A minibinder against aldehyde-activating protein

The binder covers a surface of aldehyde-activating protein made mostly of strands, where a tyrosine sits among aliphatic side chains, bordered by helical stretches carrying acidic residues. All structures and outcomes here are computed, and none has been checked by experiment.

Target sequence: MSNNLYARAECGCGAVALLVAGEPEAIDTRLGLAWWPETALQLTQGADWLELTDEWRGEHRLRVESCRRCGDRLMVSRDGWVETTLEWVERLGLEVSSLSTSQALREDFGHERPGD

Starting binder: MRAKREVMALIALFVFEEGGMTLEEFKRLNGNMRQVRTVEELRRVAEDGLDTIREGISSPEAKRELAKLRARIRRIIAEAAQ

At the outset, binder Phe16 in helix 1 and Phe26 in helix 2 both meet target Tyr6 and Leu19, while the backbone of the loop between them hydrogen-bonds to that tyrosine. Binder Arg2 and Arg34 form salt bridges with target Asp48 and Glu38, respectively. Each mutant is made from, and compared with, the best binder so far, the incumbent.

The first mutant combines Leu13Tyr and Leu23Ala, and predicted binding is essentially unchanged. Position 13, in helix 1, only grazes the target either way. In helix 2, Leu23 covers target Leu5, Tyr6, Ala21 and Gly22, whereas alanine reaches only Ala21, suggesting that this bulk is dispensable. The starting design remains the incumbent.

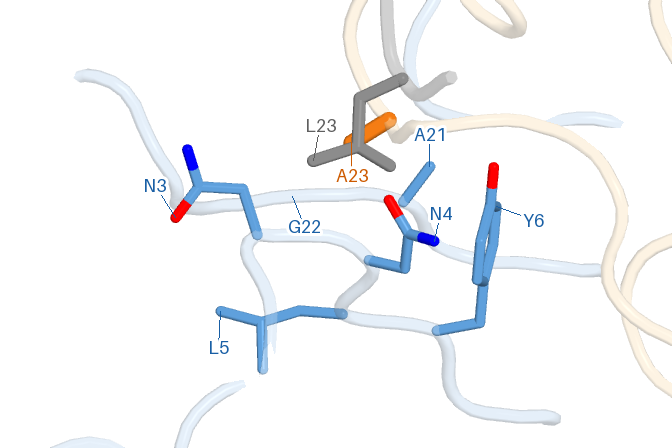
Leu23Ala beside target Leu5, Tyr6, Ala21 and Gly22, with the old side chain gray, the new one orange and target residues blue. These views use one predicted model apiece and draw its polar contacts as dashes; the text follows the consensus of the predictions, so the two can differ.

Phe26Leu makes predicted binding much weaker. The phenylalanine spans target Tyr6, Leu19 and Ala21, but leucine keeps only Tyr6. Binder Phe16 also loses target Ala7 and Arg8, and a loop hydrogen bond disappears, so the ring probably helps seat its neighbours.

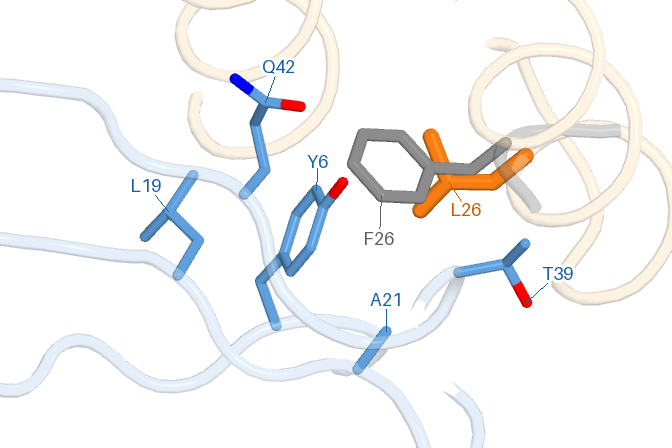
Phe26Leu with target Tyr6, Leu19 and Ala21.

With Phe26Met and Asn30Trp together, predicted binding is far weaker. Helix 2 gives up both the phenyl ring and the amide that hydrogen-bonds to the backbone of target Thr39 and Leu41. The mutant cannot be placed reliably, and the two effects cannot be separated.

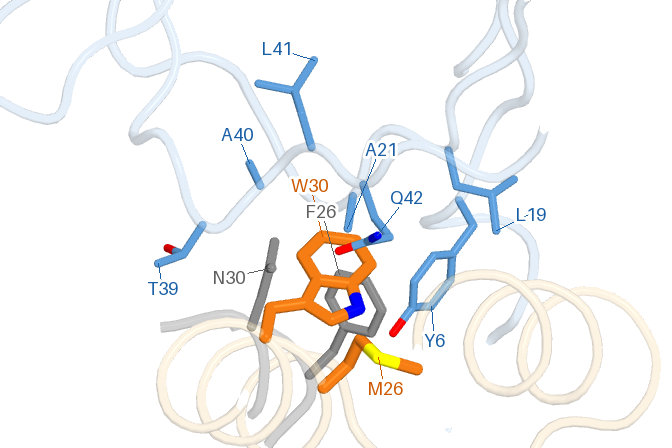
Phe26Met and Asn30Trp with target Tyr6, Leu19, Thr39 and Leu41.

Met21Trp, in the loop, weakens predicted binding. The backbone hydrogen bond to target Tyr6 survives, and binder Phe26 even gains target Ala40, so the contacts leave the decline unexplained.

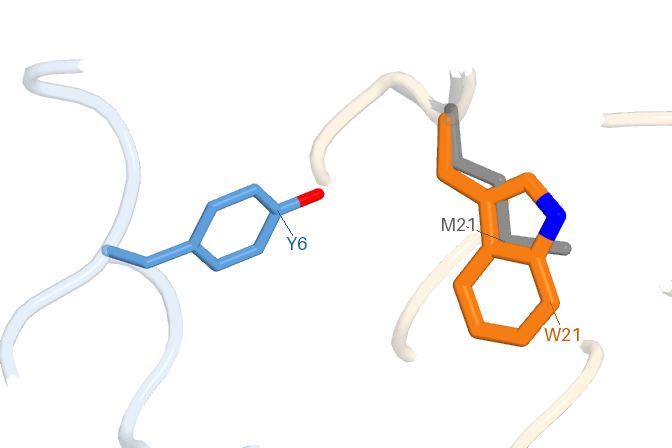
Met21Trp beside target Tyr6.

Arg5Leu leaves predicted binding about level, and the incumbent stays. This helix 1 arginine rests against target Ala47, while leucine merely brushes target Gln42. The original contact apparently contributes little.

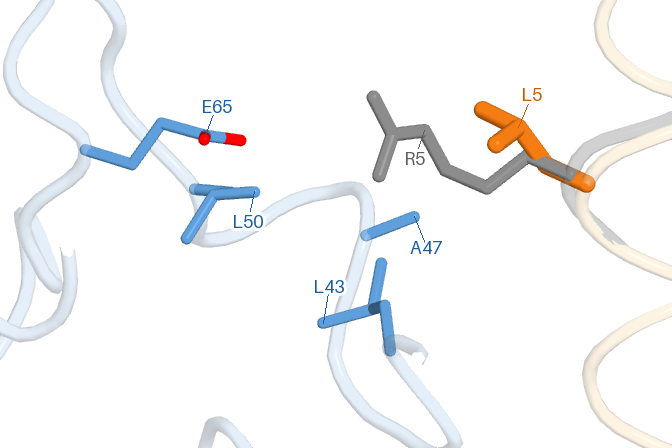
Arg5Leu near target Leu43 and Ala47.

Predicted binding is weaker with Met8Asn, in helix 1. Both side chains touch target Gln42, but binder Asn30 now hydrogen-bonds to that glutamine, and binder Asn30 and Arg34 lose their bonds to the target Leu41 backbone. A short polar group here may disturb the neighbouring network.

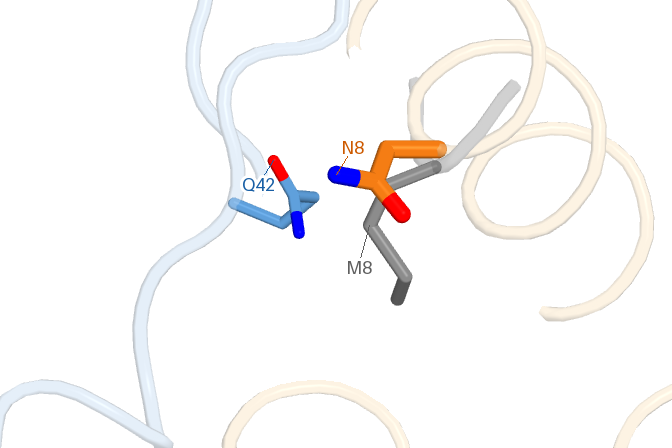
Met8Asn beside target Gln42.

Arg34His, in helix 2, gives much weaker predicted binding. Arginine pairs with the charge of target Glu38 and hydrogen-bonds to the backbone there and at Leu41. Histidine hardly reaches Glu38, and is presumably too short and too seldom charged to stand in.

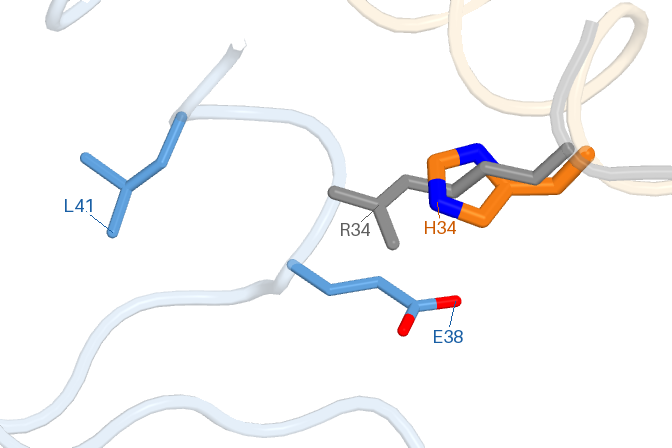
Arg34His with target Glu38 and Leu41.

For Phe26Ser, predicted binding is far weaker. The binder shifts, leaving serine against target Leu5 instead of Tyr6, Leu19 and Ala21, and helix 1 loses contacts with target Ala7, Arg8 and Thr44. A small polar residue seems unable to anchor this hydrophobic patch.

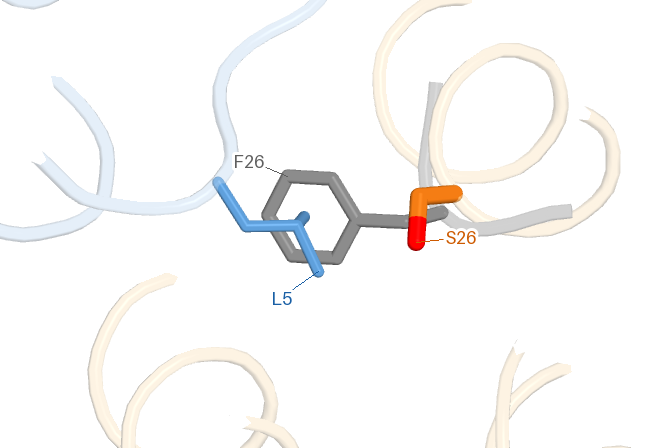
Phe26Ser near target Leu5, with the old binder laid onto the new pose.

Pairing Met8Asn with Gly31Thr weakens predicted binding greatly, and no dependable placement emerges. Gly31, in helix 2, lies just within reach of target Thr39. Since Met8Asn alone costs less, threonine probably adds harm, perhaps through crowding.

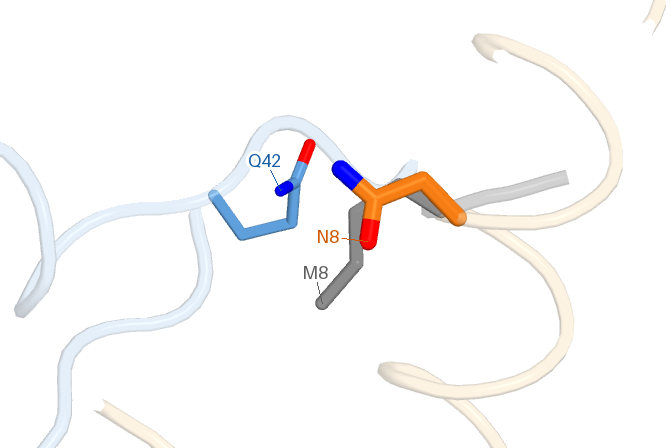
Met8Asn next to target Gln42.

Thr22Ser with Thr52Ile strengthens predicted binding, and this mutant becomes the incumbent. Loop position 22 keeps its backbone hydrogen bond to target Tyr6, while position 52, in helix 3, has no persistent target contact before or after. The contacts do not explain the gain, and neither substitution can be credited alone.

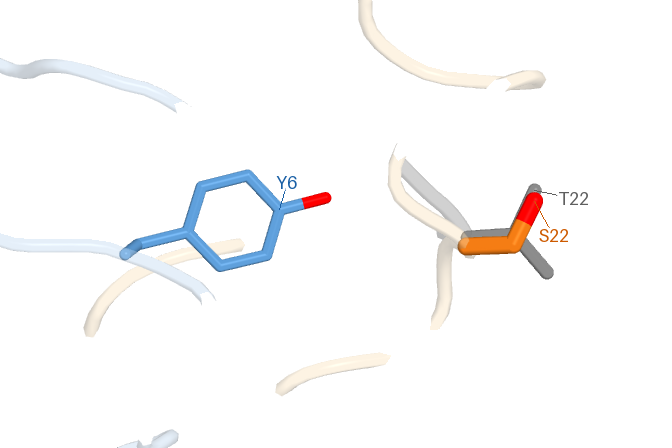
Thr22Ser beside target Tyr6.

Leu23Pro makes predicted binding stronger and is carried forward. Proline keeps target Leu5 and Ala21 but releases Tyr6 and Gly22. Binder Ala12 gains target Leu19, while binder Arg34 loses its bond to target Leu41. Proline often suits the beginning of a helix, so it may steady the turn into helix 2.

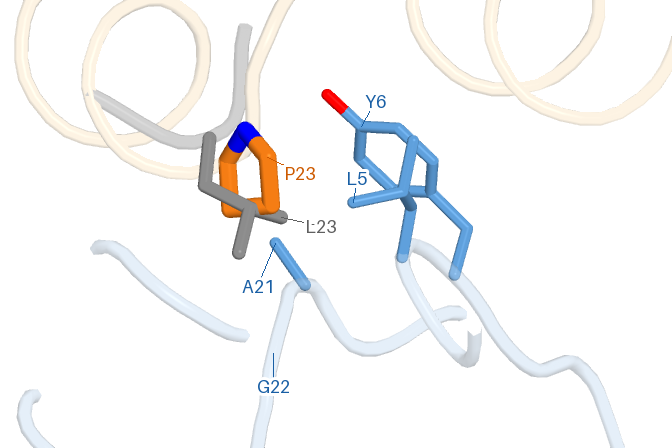
Leu23Pro with target Leu5, Tyr6, Ala21 and Gly22.

Ile73Val makes no appreciable difference to predicted binding and is not retained. Neither side chain engages the target consistently from helix 4, which fits a neutral result.

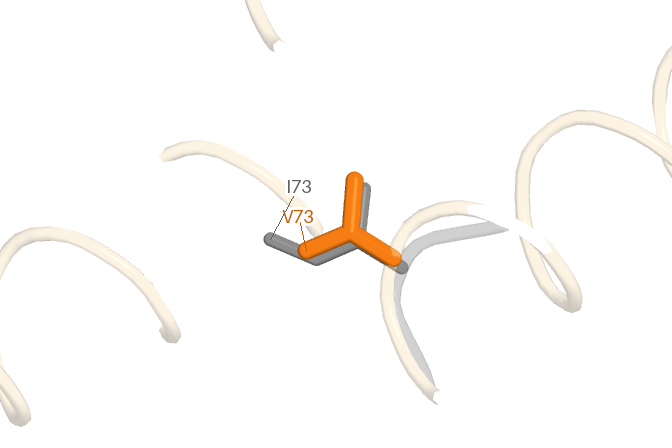
Ile73Val, with no target residue near enough to draw.

Ala9Gln plus Val15Tyr, both in helix 1, yields much weaker predicted binding. Position 9 stays in marginal contact. The new tyrosine adds target Leu19 to valine's contact with Tyr6, but binder Ala12 loses Leu19, and binder Met21 and Ser22 lose their hydrogen bonds to Tyr6. Crowding around the target tyrosine is plausible, though either substitution could be responsible.

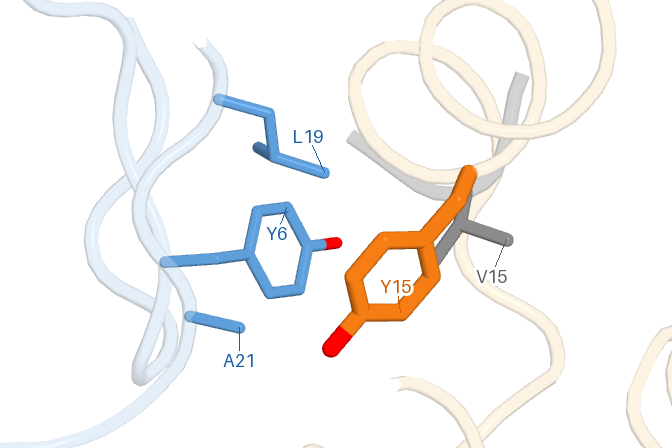
Val15Tyr with target Tyr6, Leu19 and Ala21.

Predicted binding is far weaker with Ala12Tyr and Lys27Tyr. In helix 1, Tyr12 keeps target Gln42 but loses Leu19. In helix 2, Tyr27 retains target Thr39 and Ala40 and adds a hydrogen bond to the Ala21 backbone. Binder Leu13 parts from target Thr44, hinting that added bulk displaces helix 1, although neither tyrosine is tested alone.

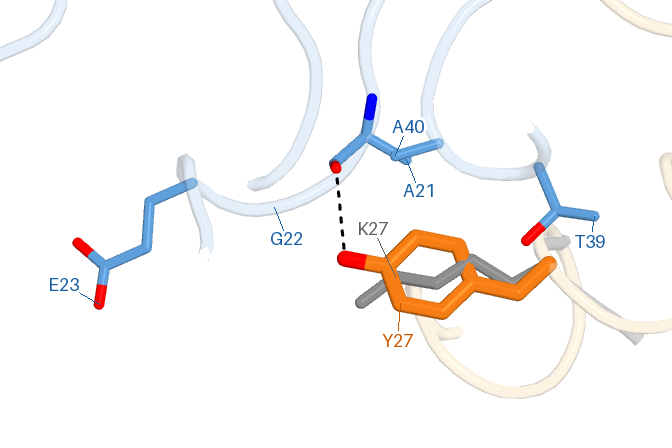
Lys27Tyr with target Ala21, Thr39 and Ala40.

Arg5Trp and Met8Tyr together weaken predicted binding sharply. The rings preserve the respective contacts with target Ala47 and Gln42, yet binder Ala12 loses both target Leu19 and Gln42. The pair may prop helix 1 away from the surface.

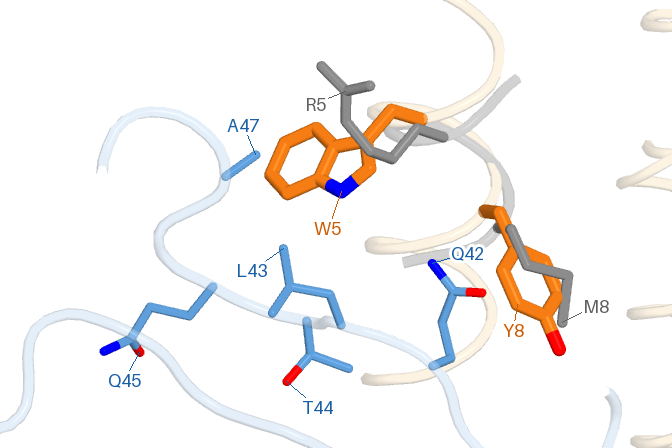
Arg5Trp and Met8Tyr with target Gln42, Thr44 and Ala47.

Phe26Tyr leaves predicted binding much weaker. The ring still meets target Tyr6 and Ala21 but loses Leu19, and binder Pro23 loses target Ala21. Only a hydroxyl is added, so the site appears intolerant of extra length or polarity.

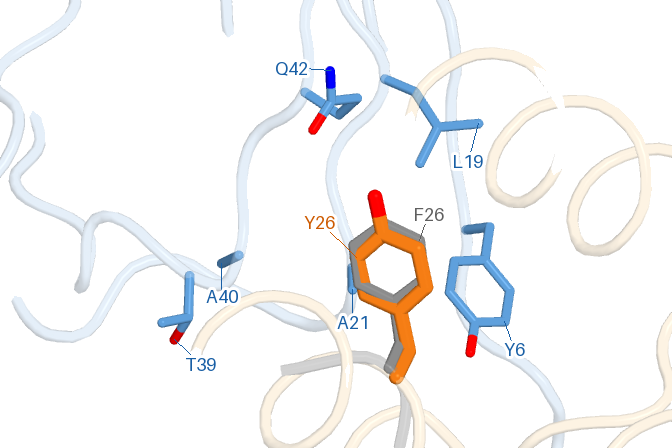
Phe26Tyr with target Tyr6, Leu19 and Ala21.

Combining Arg5Phe with Pro23Phe gives far weaker predicted binding. Binder Phe5 adds target Leu43, and binder Phe23 adds target Asn4, Tyr6 and Gly22, including a backbone hydrogen bond to Asn4. Against this, the proline is gone and binder Ala12 loses target Leu19. Broader contact seemingly cannot make up for altered seating.

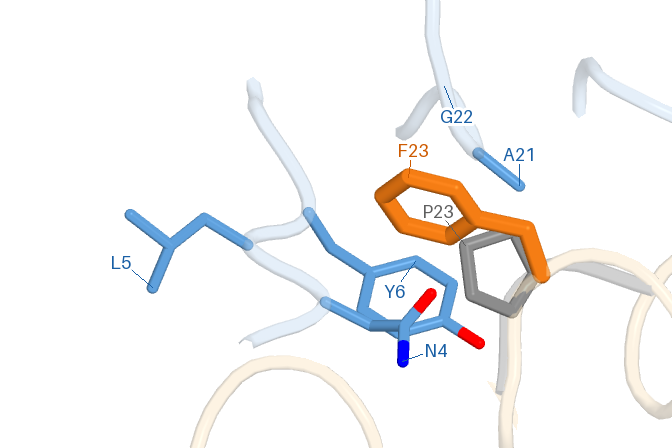
Pro23Phe with target Asn4, Leu5, Tyr6, Ala21 and Gly22.

With Phe16Val and Lys27Met, predicted binding is much weaker. Valine holds target Tyr6 and Leu19 but falls short of Ala7 and Arg8, while methionine keeps target Thr39 and Ala40 and adds Pro37. The lost aromatic reach is the likelier cause, though it is not isolated.

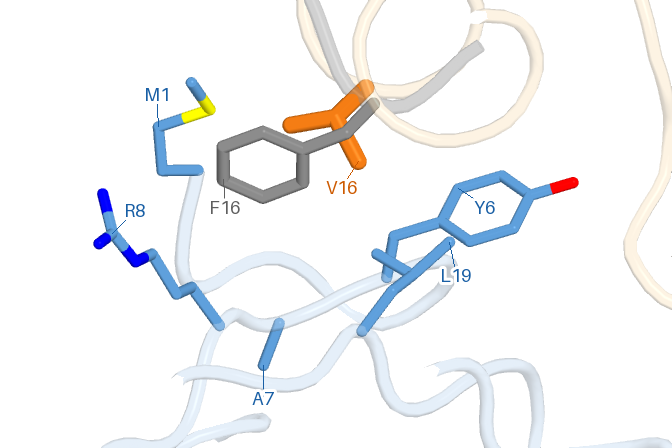
Phe16Val with target Tyr6, Ala7, Arg8 and Leu19.

The best design overall carries Thr22Ser, Leu23Pro and Thr52Ile, and its predicted binding is much stronger than that of the starting binder.

Final sequence: MRAKREVMALIALFVFEEGGMSPEEFKRLNGNMRQVRTVEELRRVAEDGLDIIREGISSPEAKRELAKLRARIRRIIAEAAQ

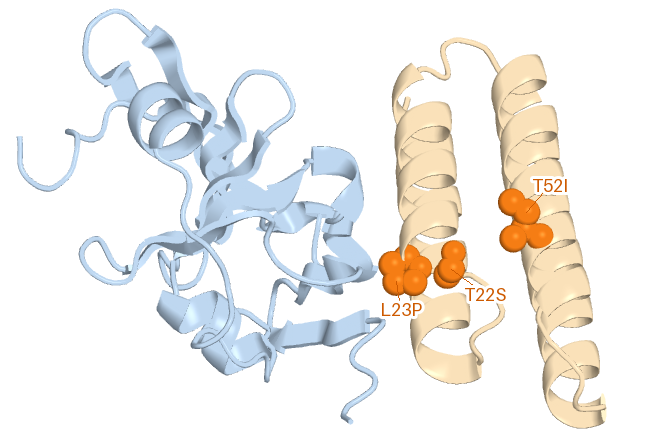
The final complex, with the target pale blue, the binder pale orange and the substituted side chains as orange spheres.

The predictions favor a binder that covers target Tyr6, Leu19 and Ala21 with phenylalanine at position 26, where leucine, serine and tyrosine each fare far worse. They also favor arginine at 34, long and charged enough to engage target Glu38, and methionine over asparagine at 8. Binder Phe16 and Asn30 look worth keeping for their aromatic reach and hydrogen bonds, though that evidence comes from paired substitutions.

The preferred binder loop keeps Met21, offers its backbone to target Tyr6 and leads into Pro23, with Ser22 and Ile52 supported only as a pair. A small residue at binder position 12 appears to let helix 1 lie close to target Leu19. Extra aromatic bulk along the interface is best avoided: no mutant that introduces it strengthens predicted binding, even when it touches more of the target.